The target is an antibiotic biosynthesis monooxygenase from Micrococcales: MSVTAIATLTFKPECLEEAQEAVGRTLKFTRTFDGCLGVDVLIDRVDETRWLLVESWESAEHNAAYLSYRSSQGVKSELAPFLAGPPSVAKYDLSHV

The starting binder is an antibody Fv: VH: EVQLQESGPSLVKPSQTLSLTCSVTGDSVTRGYWSWIRKFPGNKLEYMGYIDYGGNTYYHPSLKSRISITRDTSKNQHYLQLSSVTTEDTATYYCANRGYRYWGEGTLVTVSA VL: DIVLTQSPATLSVTPGDSVSLSCRASQSLVFLVHWYQQKSHESPRLLIKYAKKLESGIPSRFSGSGSGTDFTLSINSVETEDFGMYFCQQGIQKDRTFGGGTKLEIK

Co-folded model of the target and the binder:
Amino acid sequence: MSVTAIATLTFKPECLEEAQEAVGRTLKFTRTFDGCLGVDVLIDRVDETRWLLVESWESAEHNAAYLSYRSSQGVKSELAPFLAGPPSVAKYDLSHV
Amino acid sequence: EVQLQESGPSLVKPSQTLSLTCSVTGDSVTRGYWSWIRKFPGNKLEYMGYIDYGGNTYYHPSLKSRISITRDTSKNQHYLQLSSVTTEDTATYYCANRGYRYWGEGTLVTVSA
Amino acid sequence: DIVLTQSPATLSVTPGDSVSLSCRASQSLVFLVHWYQQKSHESPRLLIKYAKKLESGIPSRFSGSGSGTDFTLSINSVETEDFGMYFCQQGIQKDRTFGGGTKLEIK
Repeated sequence: MSVTAIATLTFKPECLEEAQEAVGRTLKFTRTFDGCLGVDVLIDRVDETRWLLVESWESAEHNAAYLSYRSSQGVKSELAPFLAGPPSVAKYDLSHV
Repeated sequence: EVQLQESGPSLVKPSQTLSLTCSVTGDSVTRGYWSWIRKFPGNKLEYMGYIDYGGNTYYHPSLKSRISITRDTSKNQHYLQLSSVTTEDTATYYCANRGYRYWGEGTLVTVSA
Repeated sequence: DIVLTQSPATLSVTPGDSVSLSCRASQSLVFLVHWYQQKSHESPRLLIKYAKKLESGIPSRFSGSGSGTDFTLSINSVETEDFGMYFCQQGIQKDRTFGGGTKLEIK
């Protein structure tokens, strides 16, 4: 069953240009990872520091393997210097309602 | 129980299009991922690509100009087409699903003049 | 491109022997490798996911180990039904590259 992971990121306002570049590099890797169906980047129309990364995954297992891979590769996220606070991630099943 | 079965011609001439069918029972082709893999003489395996539940495809870059994977949801089948074949495309072709748990029996396709 | 090199190409053993099959990757897979068995005239069968996770229905004599670029499939006390081909596969990128295989055969 496919799964959608939505990450909410809030960036420091003075770091938006750097954040955009870092997100671009990060997602280039994510989009080629086995089981990734795609990632949409949404920027809040009112607060440009608030971003959503909407990740579609083939299964919860593929998403978990990706997260484990990321954790094993690095101590620090490339995005961490630019975040105003900790990111949040929520997971969803697709509904056909 | 999910079962997959390949069918199609066992002999194809060079420059023709190889066309194979995978018939699925026990699950719907509108769920998950449906893949094609081939095994060359000499036991080398190659992952060819997939079609997902929404009809989106991924193709191995080495095949991208020649491969097409499609489906017919009313027949619960998915299809492989490989154009402009050469003798190097002689292989046993398998269909498989979801994390490689279910595989078809495979069908040998020989490309020969 | 990720290249997986399996060794040895052929391994001749007597039933009851314990064996190890090697898979070496051209770049780190961390733990993202899968192992398959293919007996004569059969389709491949998934044995192990993510280096160490034994698939349901696979005998406990099979195990996986390793990380980074070096991975091992171990069979404790080979049985006659275990003879055949063994393949590793990378699970990091969508092209899902396979190794060249190791043939396990009776001595």

Binder residues are marked HC (heavy chain) or LC (light chain) and numbered sequentially along each chain. Both the structures and the verdicts on binding come from computation, not measurement.

The site combines a hydrophobic patch with acidic side chains. LC L32 and I92 rest against target F33 and Y69, while LC V30, F31 and Y50 line the helix carrying target E61, A65, S68 and Y69. LC R96 forms salt bridges with target D34 and E58, and LC K49 with target E61. LC K94 hydrogen-bonds to the target backbone, and HC Y33 and Y53 cover target L37. Each variant is compared with the current lead, initially this Fv.

With LC I92N+Q93S, the predicted interaction with the target suffers. LC I92 lies against target F33 and Y69, whereas LC Q93 only grazes target T32 and D34. The variant cannot be placed reliably. Putting a polar amide beside aromatic rings is a plausible cause, though neither substitution is tested alone.

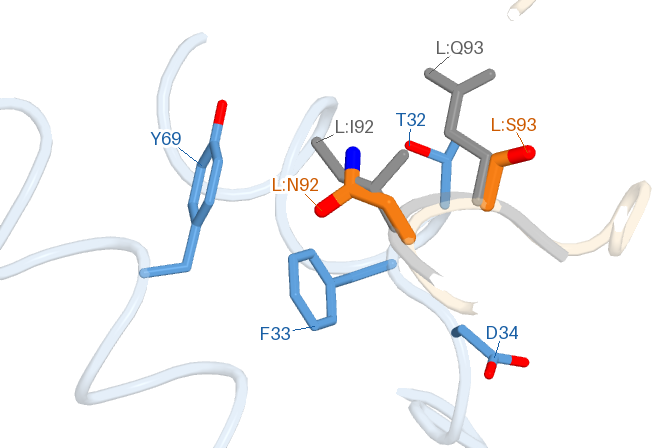
LC I92N+Q93S overlaid on the earlier pose, with old side chains gray, new ones orange, and target T32, F33, D34 and Y69 blue. Each close-up shows one of several predicted models, with close polar atoms joined by dashes; only those that persist from model to model count as bonds in the text.

With LC L29W installed, the Fv is expected to be an inferior binder. LC L29 has no lasting target contact, yet the variant lacks a dependable binding mode. The bulky indole may disturb CDR-L1, whose neighboring residues do touch the target.

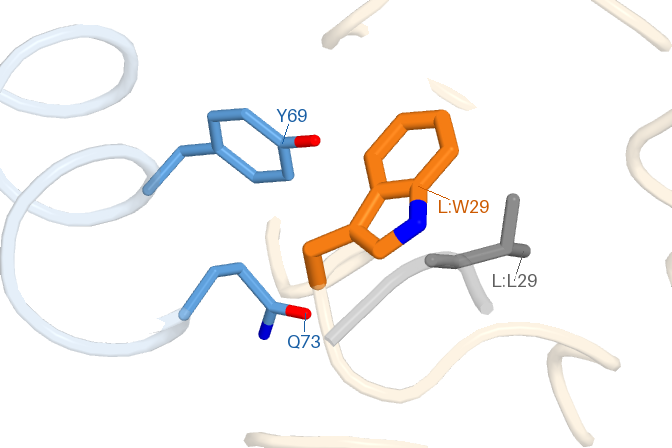
LC L29W, shown with target Y69 and Q73.

LC R96K seems to help binding in the model and becomes the current lead. Arginine bridges target D34 and E58, while lysine keeps only D34. HC R98 now pairs with target E58, and LC K53 with target E61. The smaller cationic group may let nearby charges find better partners.

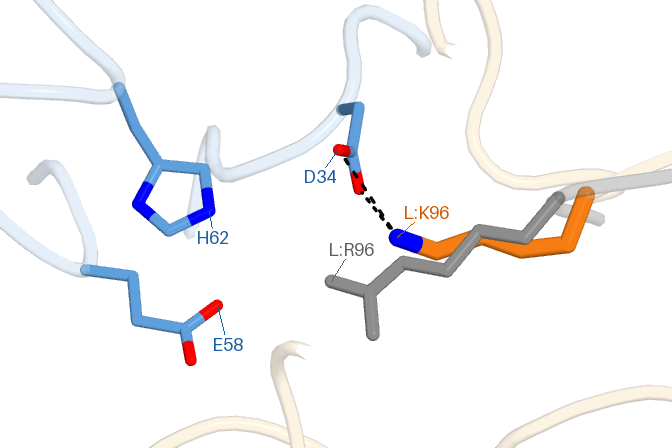
LC R96K beside target D34, E58 and H62.

Predicted binding after LC Y50D+K96I is far worse than that of the current lead, and no trustworthy pose emerges. Aspartate puts a negative charge where tyrosine meets target E61 and A65, and isoleucine cannot keep the salt bridge to target D34. Either could be costly on this acidic surface.

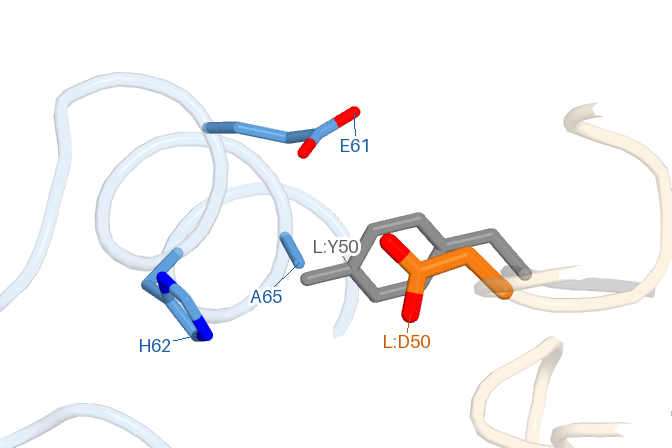
LC Y50D overlaid on the earlier pose, with target E61, H62 and A65.

The modelled interaction between the target and the LC F31I variant suffers badly. Phenylalanine lies against target S68, but with isoleucine the binder's placement is uncertain. A flat ring may cover this helix surface in a way that a shorter, branched side chain cannot.

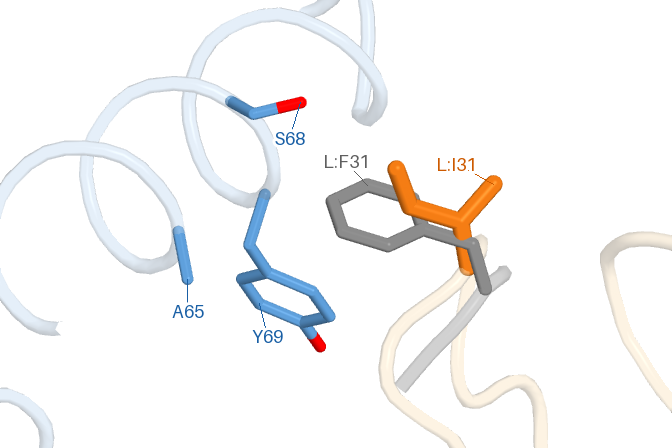
LC F31I near target A65, S68 and Y69.

With HC G32R installed, the Fv is predicted to bind less well. Neither residue touches the target consistently, but the salt bridge from LC K53 to target E61 disappears, as does packing between LC Q93 and target T32. The effect appears indirect, and the contacts do not reveal its route.

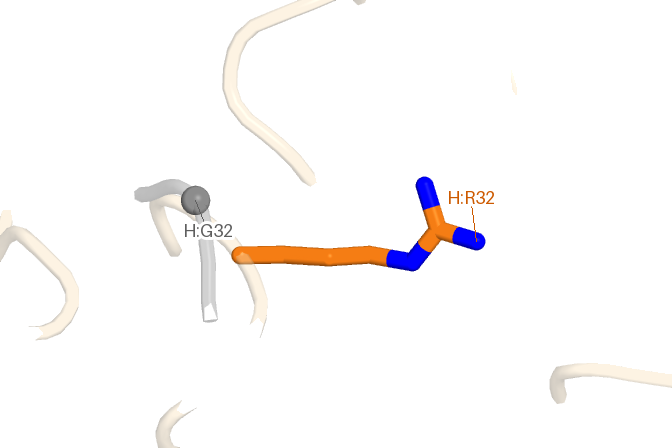
HC G32R with the old binder overlaid on the new pose and no target residue close enough to draw.

LC G91A+I92L looks helpful for computed binding, and both substitutions are carried forward. LC A91, like the glycine, only brushes target D34. LC L92 gives up the isoleucine's contact with target F29 but keeps F33, Y69 and the backbone hydrogen bond to D34. Elsewhere, HC R98 gains contacts with target M1 and the E58 backbone, LC F31 reaches target A65, and LC Q93 leaves target T32. The loop may sit more favorably, but neither substitution can take the credit alone.

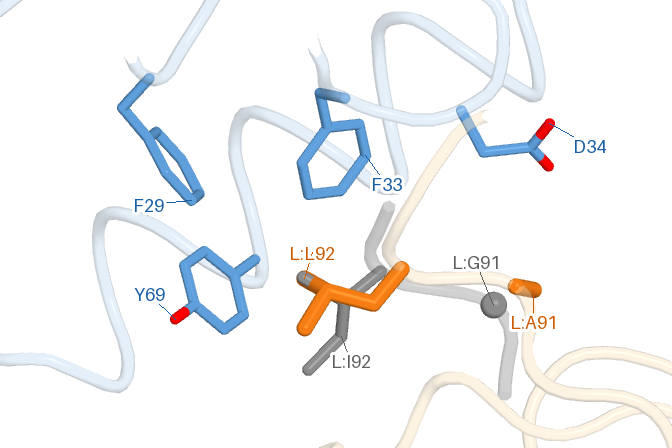
LC G91A+I92L among target F29, F33, D34 and Y69.

After LC A91N+K96R, predicted binding falls far below that of the current lead, with no reliable pose. The variant replaces the lysine paired with target D34 by the arginine that fared worse earlier. Asparagine may also crowd the space near D34, although the two effects cannot be separated.

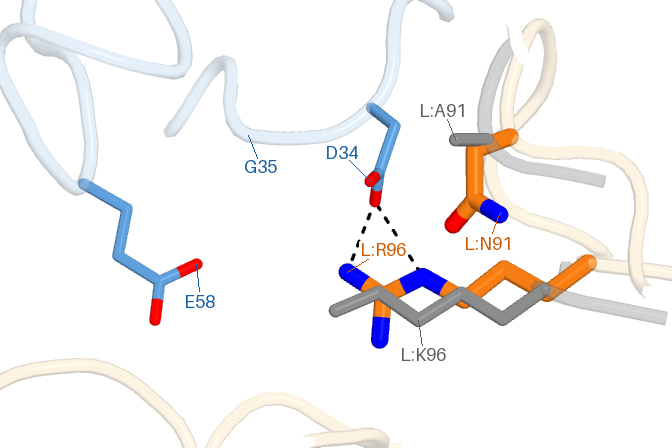
LC A91N+K96R with target D34, G35 and E58.

The computed interaction suffers greatly with LC L92D. Leucine contacts target F33 and Y69, whereas the aspartate variant finds no convincing placement. Burying a carboxylate against these rings would probably strip away its water without supplying a compensating charge.

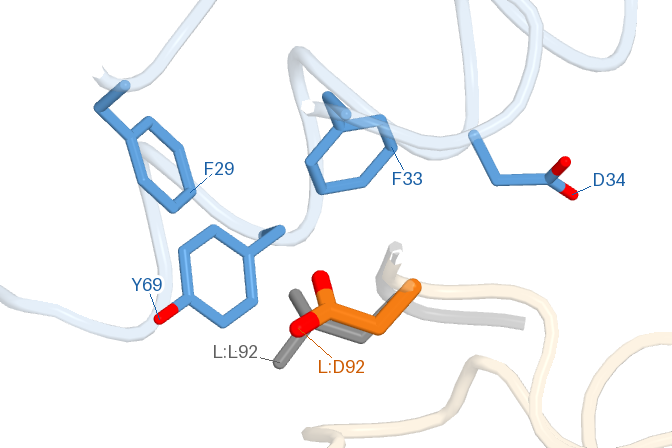
LC L92D overlaid on the earlier pose, with target F29, F33, D34 and Y69.

With LC V30A installed, the Fv is expected to be a roughly equivalent binder, so the current lead stands. Alanine still touches target Y69, suggesting that valine's extra methyl groups add little. HC R98 loses its contacts with target M1 and the E58 backbone, and LC K94 its packing against target C36, at no evident cost.

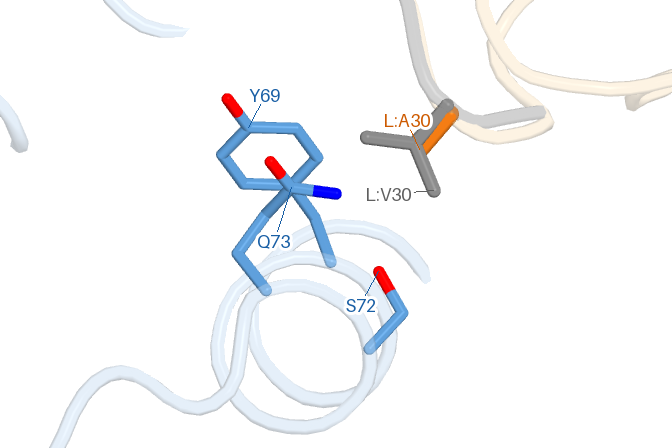
LC V30A beside target Y69, S72 and Q73.

LC K94S seems to hurt binding severely in the model. Lysine packs against target T32 and C36 and hydrogen-bonds to the backbone of R31 and C36, while its own backbone pairs with that of T32. The serine variant has no credible pose, probably because its short side chain cannot reach the same partners.

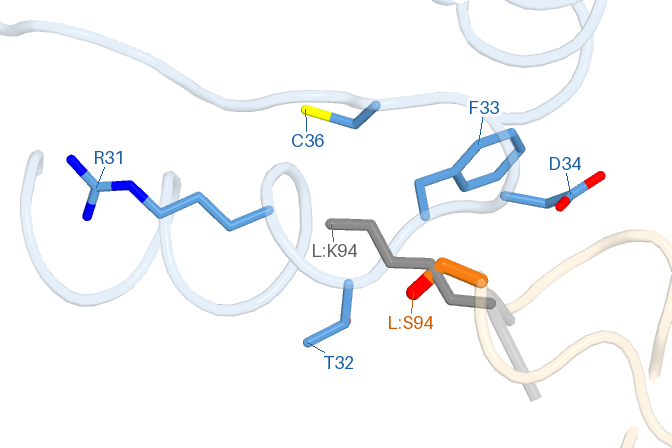
LC K94S with target R31, T32, F33, D34 and C36.

Predicted binding after LC V30Y+L32M is worse than that of the current lead. Tyrosine keeps target Y69, adds packing with S68 and S72, and hydrogen-bonds to S68. Methionine keeps target F33 and Y69 and adds A65. However, LC F31 loses target A65 and S68, so the new side chains may gain their contacts by displacing a useful neighbor.

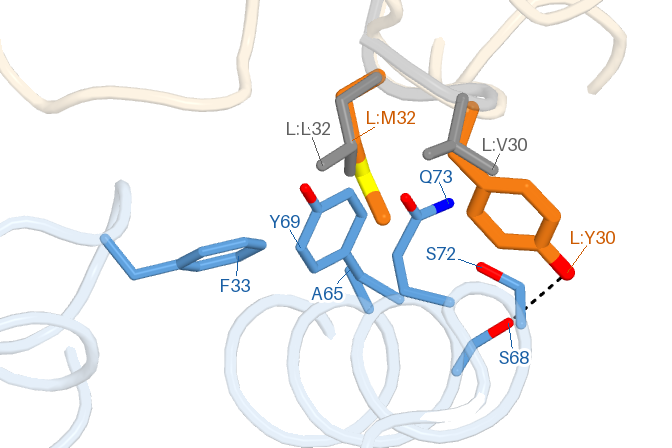
LC V30Y+L32M against target F33, A65, S68, Y69, S72 and Q73.

The modelled interaction between the target and the LC L92R variant suffers heavily. Arginine preserves leucine's packing with target F33 and Y69 and the backbone bond to D34, and even adds a hydrogen bond to Y69. Only the contact between HC R98 and target M1 is lost. The contacts do not explain so large a drop, which may reflect the cost of partly burying a charge.

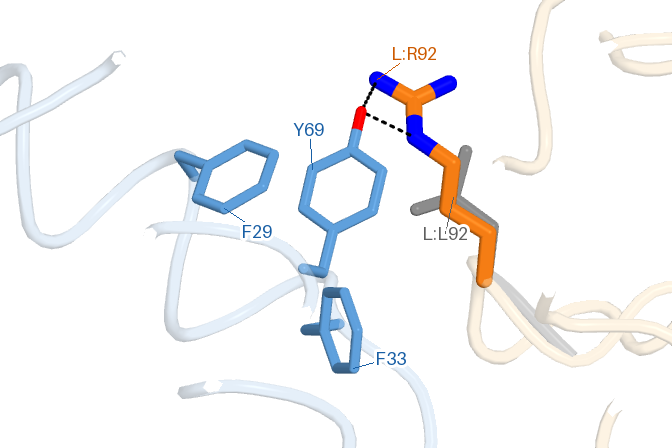
LC L92R near target F29, F33 and Y69.

With LC Y50L installed, the Fv is predicted to be a far inferior binder. Tyrosine rests on target E61 and A65, while the leucine variant cannot be positioned with confidence. Hydrophobicity alone seems insufficient here, and the ring's shape or its hydroxyl may matter.

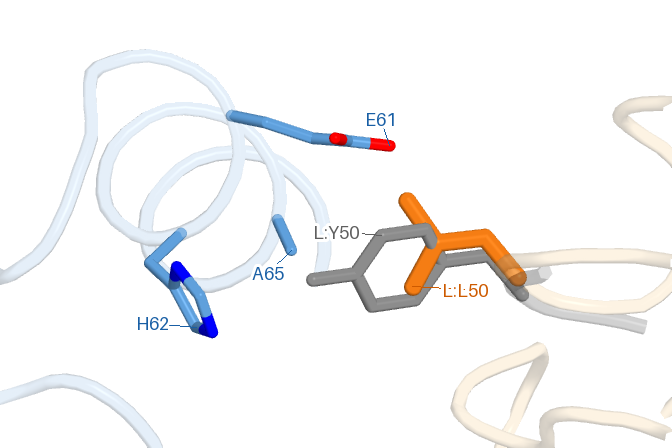
LC Y50L beside target E61, H62 and A65.

HC Y33V seems to help predicted binding and becomes the current lead. Valine retains tyrosine's contacts with target L37 and E58. HC Y50 now reaches target L37, and HC R31 hydrogen-bonds to target H96. HC R98 loses target M1 and the E58 backbone, and LC K94 its packing against target C36. The smaller side chain may let neighboring HC residues settle closer.

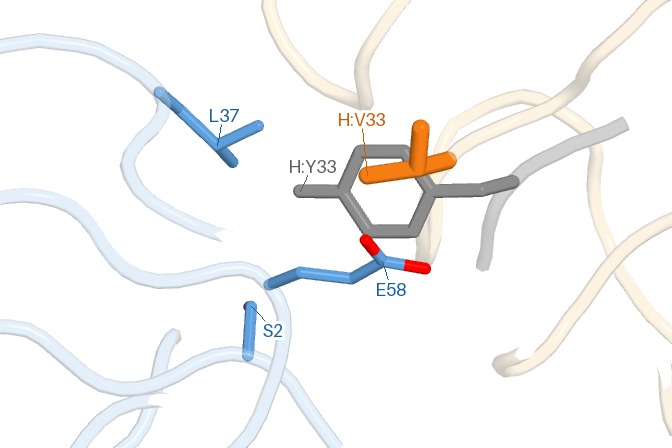
HC Y33V with target S2, L37 and E58.

The best design overall carries HC Y33V and LC G91A+I92L+R96K. Its interface is modelled with confidence, and it is predicted to bind far better than the starting Fv.

Its sequence is: VH: EVQLQESGPSLVKPSQTLSLTCSVTGDSVTRGVWSWIRKFPGNKLEYMGYIDYGGNTYYHPSLKSRISITRDTSKNQHYLQLSSVTTEDTATYYCANRGYRYWGEGTLVTVSA VL: DIVLTQSPATLSVTPGDSVSLSCRASQSLVFLVHWYQQKSHESPRLLIKYAKKLESGIPSRFSGSGSGTDFTLSINSVETEDFGMYFCQQALQKDKTFGGGTKLEIK

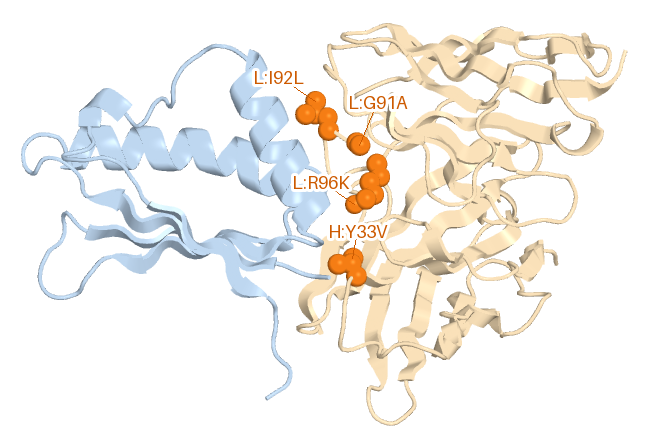
The final complex, with the target pale blue, the binder pale orange, and side chains that differ from the start as orange spheres.

Against this target, the predictions favor uncharged, hydrophobic side chains facing target F33 and Y69, supplied by LC L32 and L92. Along the adjoining helix they favor the aromatic rings of LC F31 and Y50, while LC position 30 accepts either valine or alanine. Lysine is preferred at LC 94, where it reaches the target backbone, and at LC 96, where it pairs with target D34. LC K49 also pairs with target E61, though it is never varied. Around target L37, a compact valine at HC 33 is favored, with HC Y50, D52 and Y53 completing the packing.

The predictions argue against either charge at LC 92, shortening LC K94 to serine, aliphatic replacements for LC F31 or Y50, and bulky residues at LC 29 or HC 32, even though these last two positions make no steady contact. They favor side chains that match the local chemistry and leave room for their neighbors over those that merely add contacts.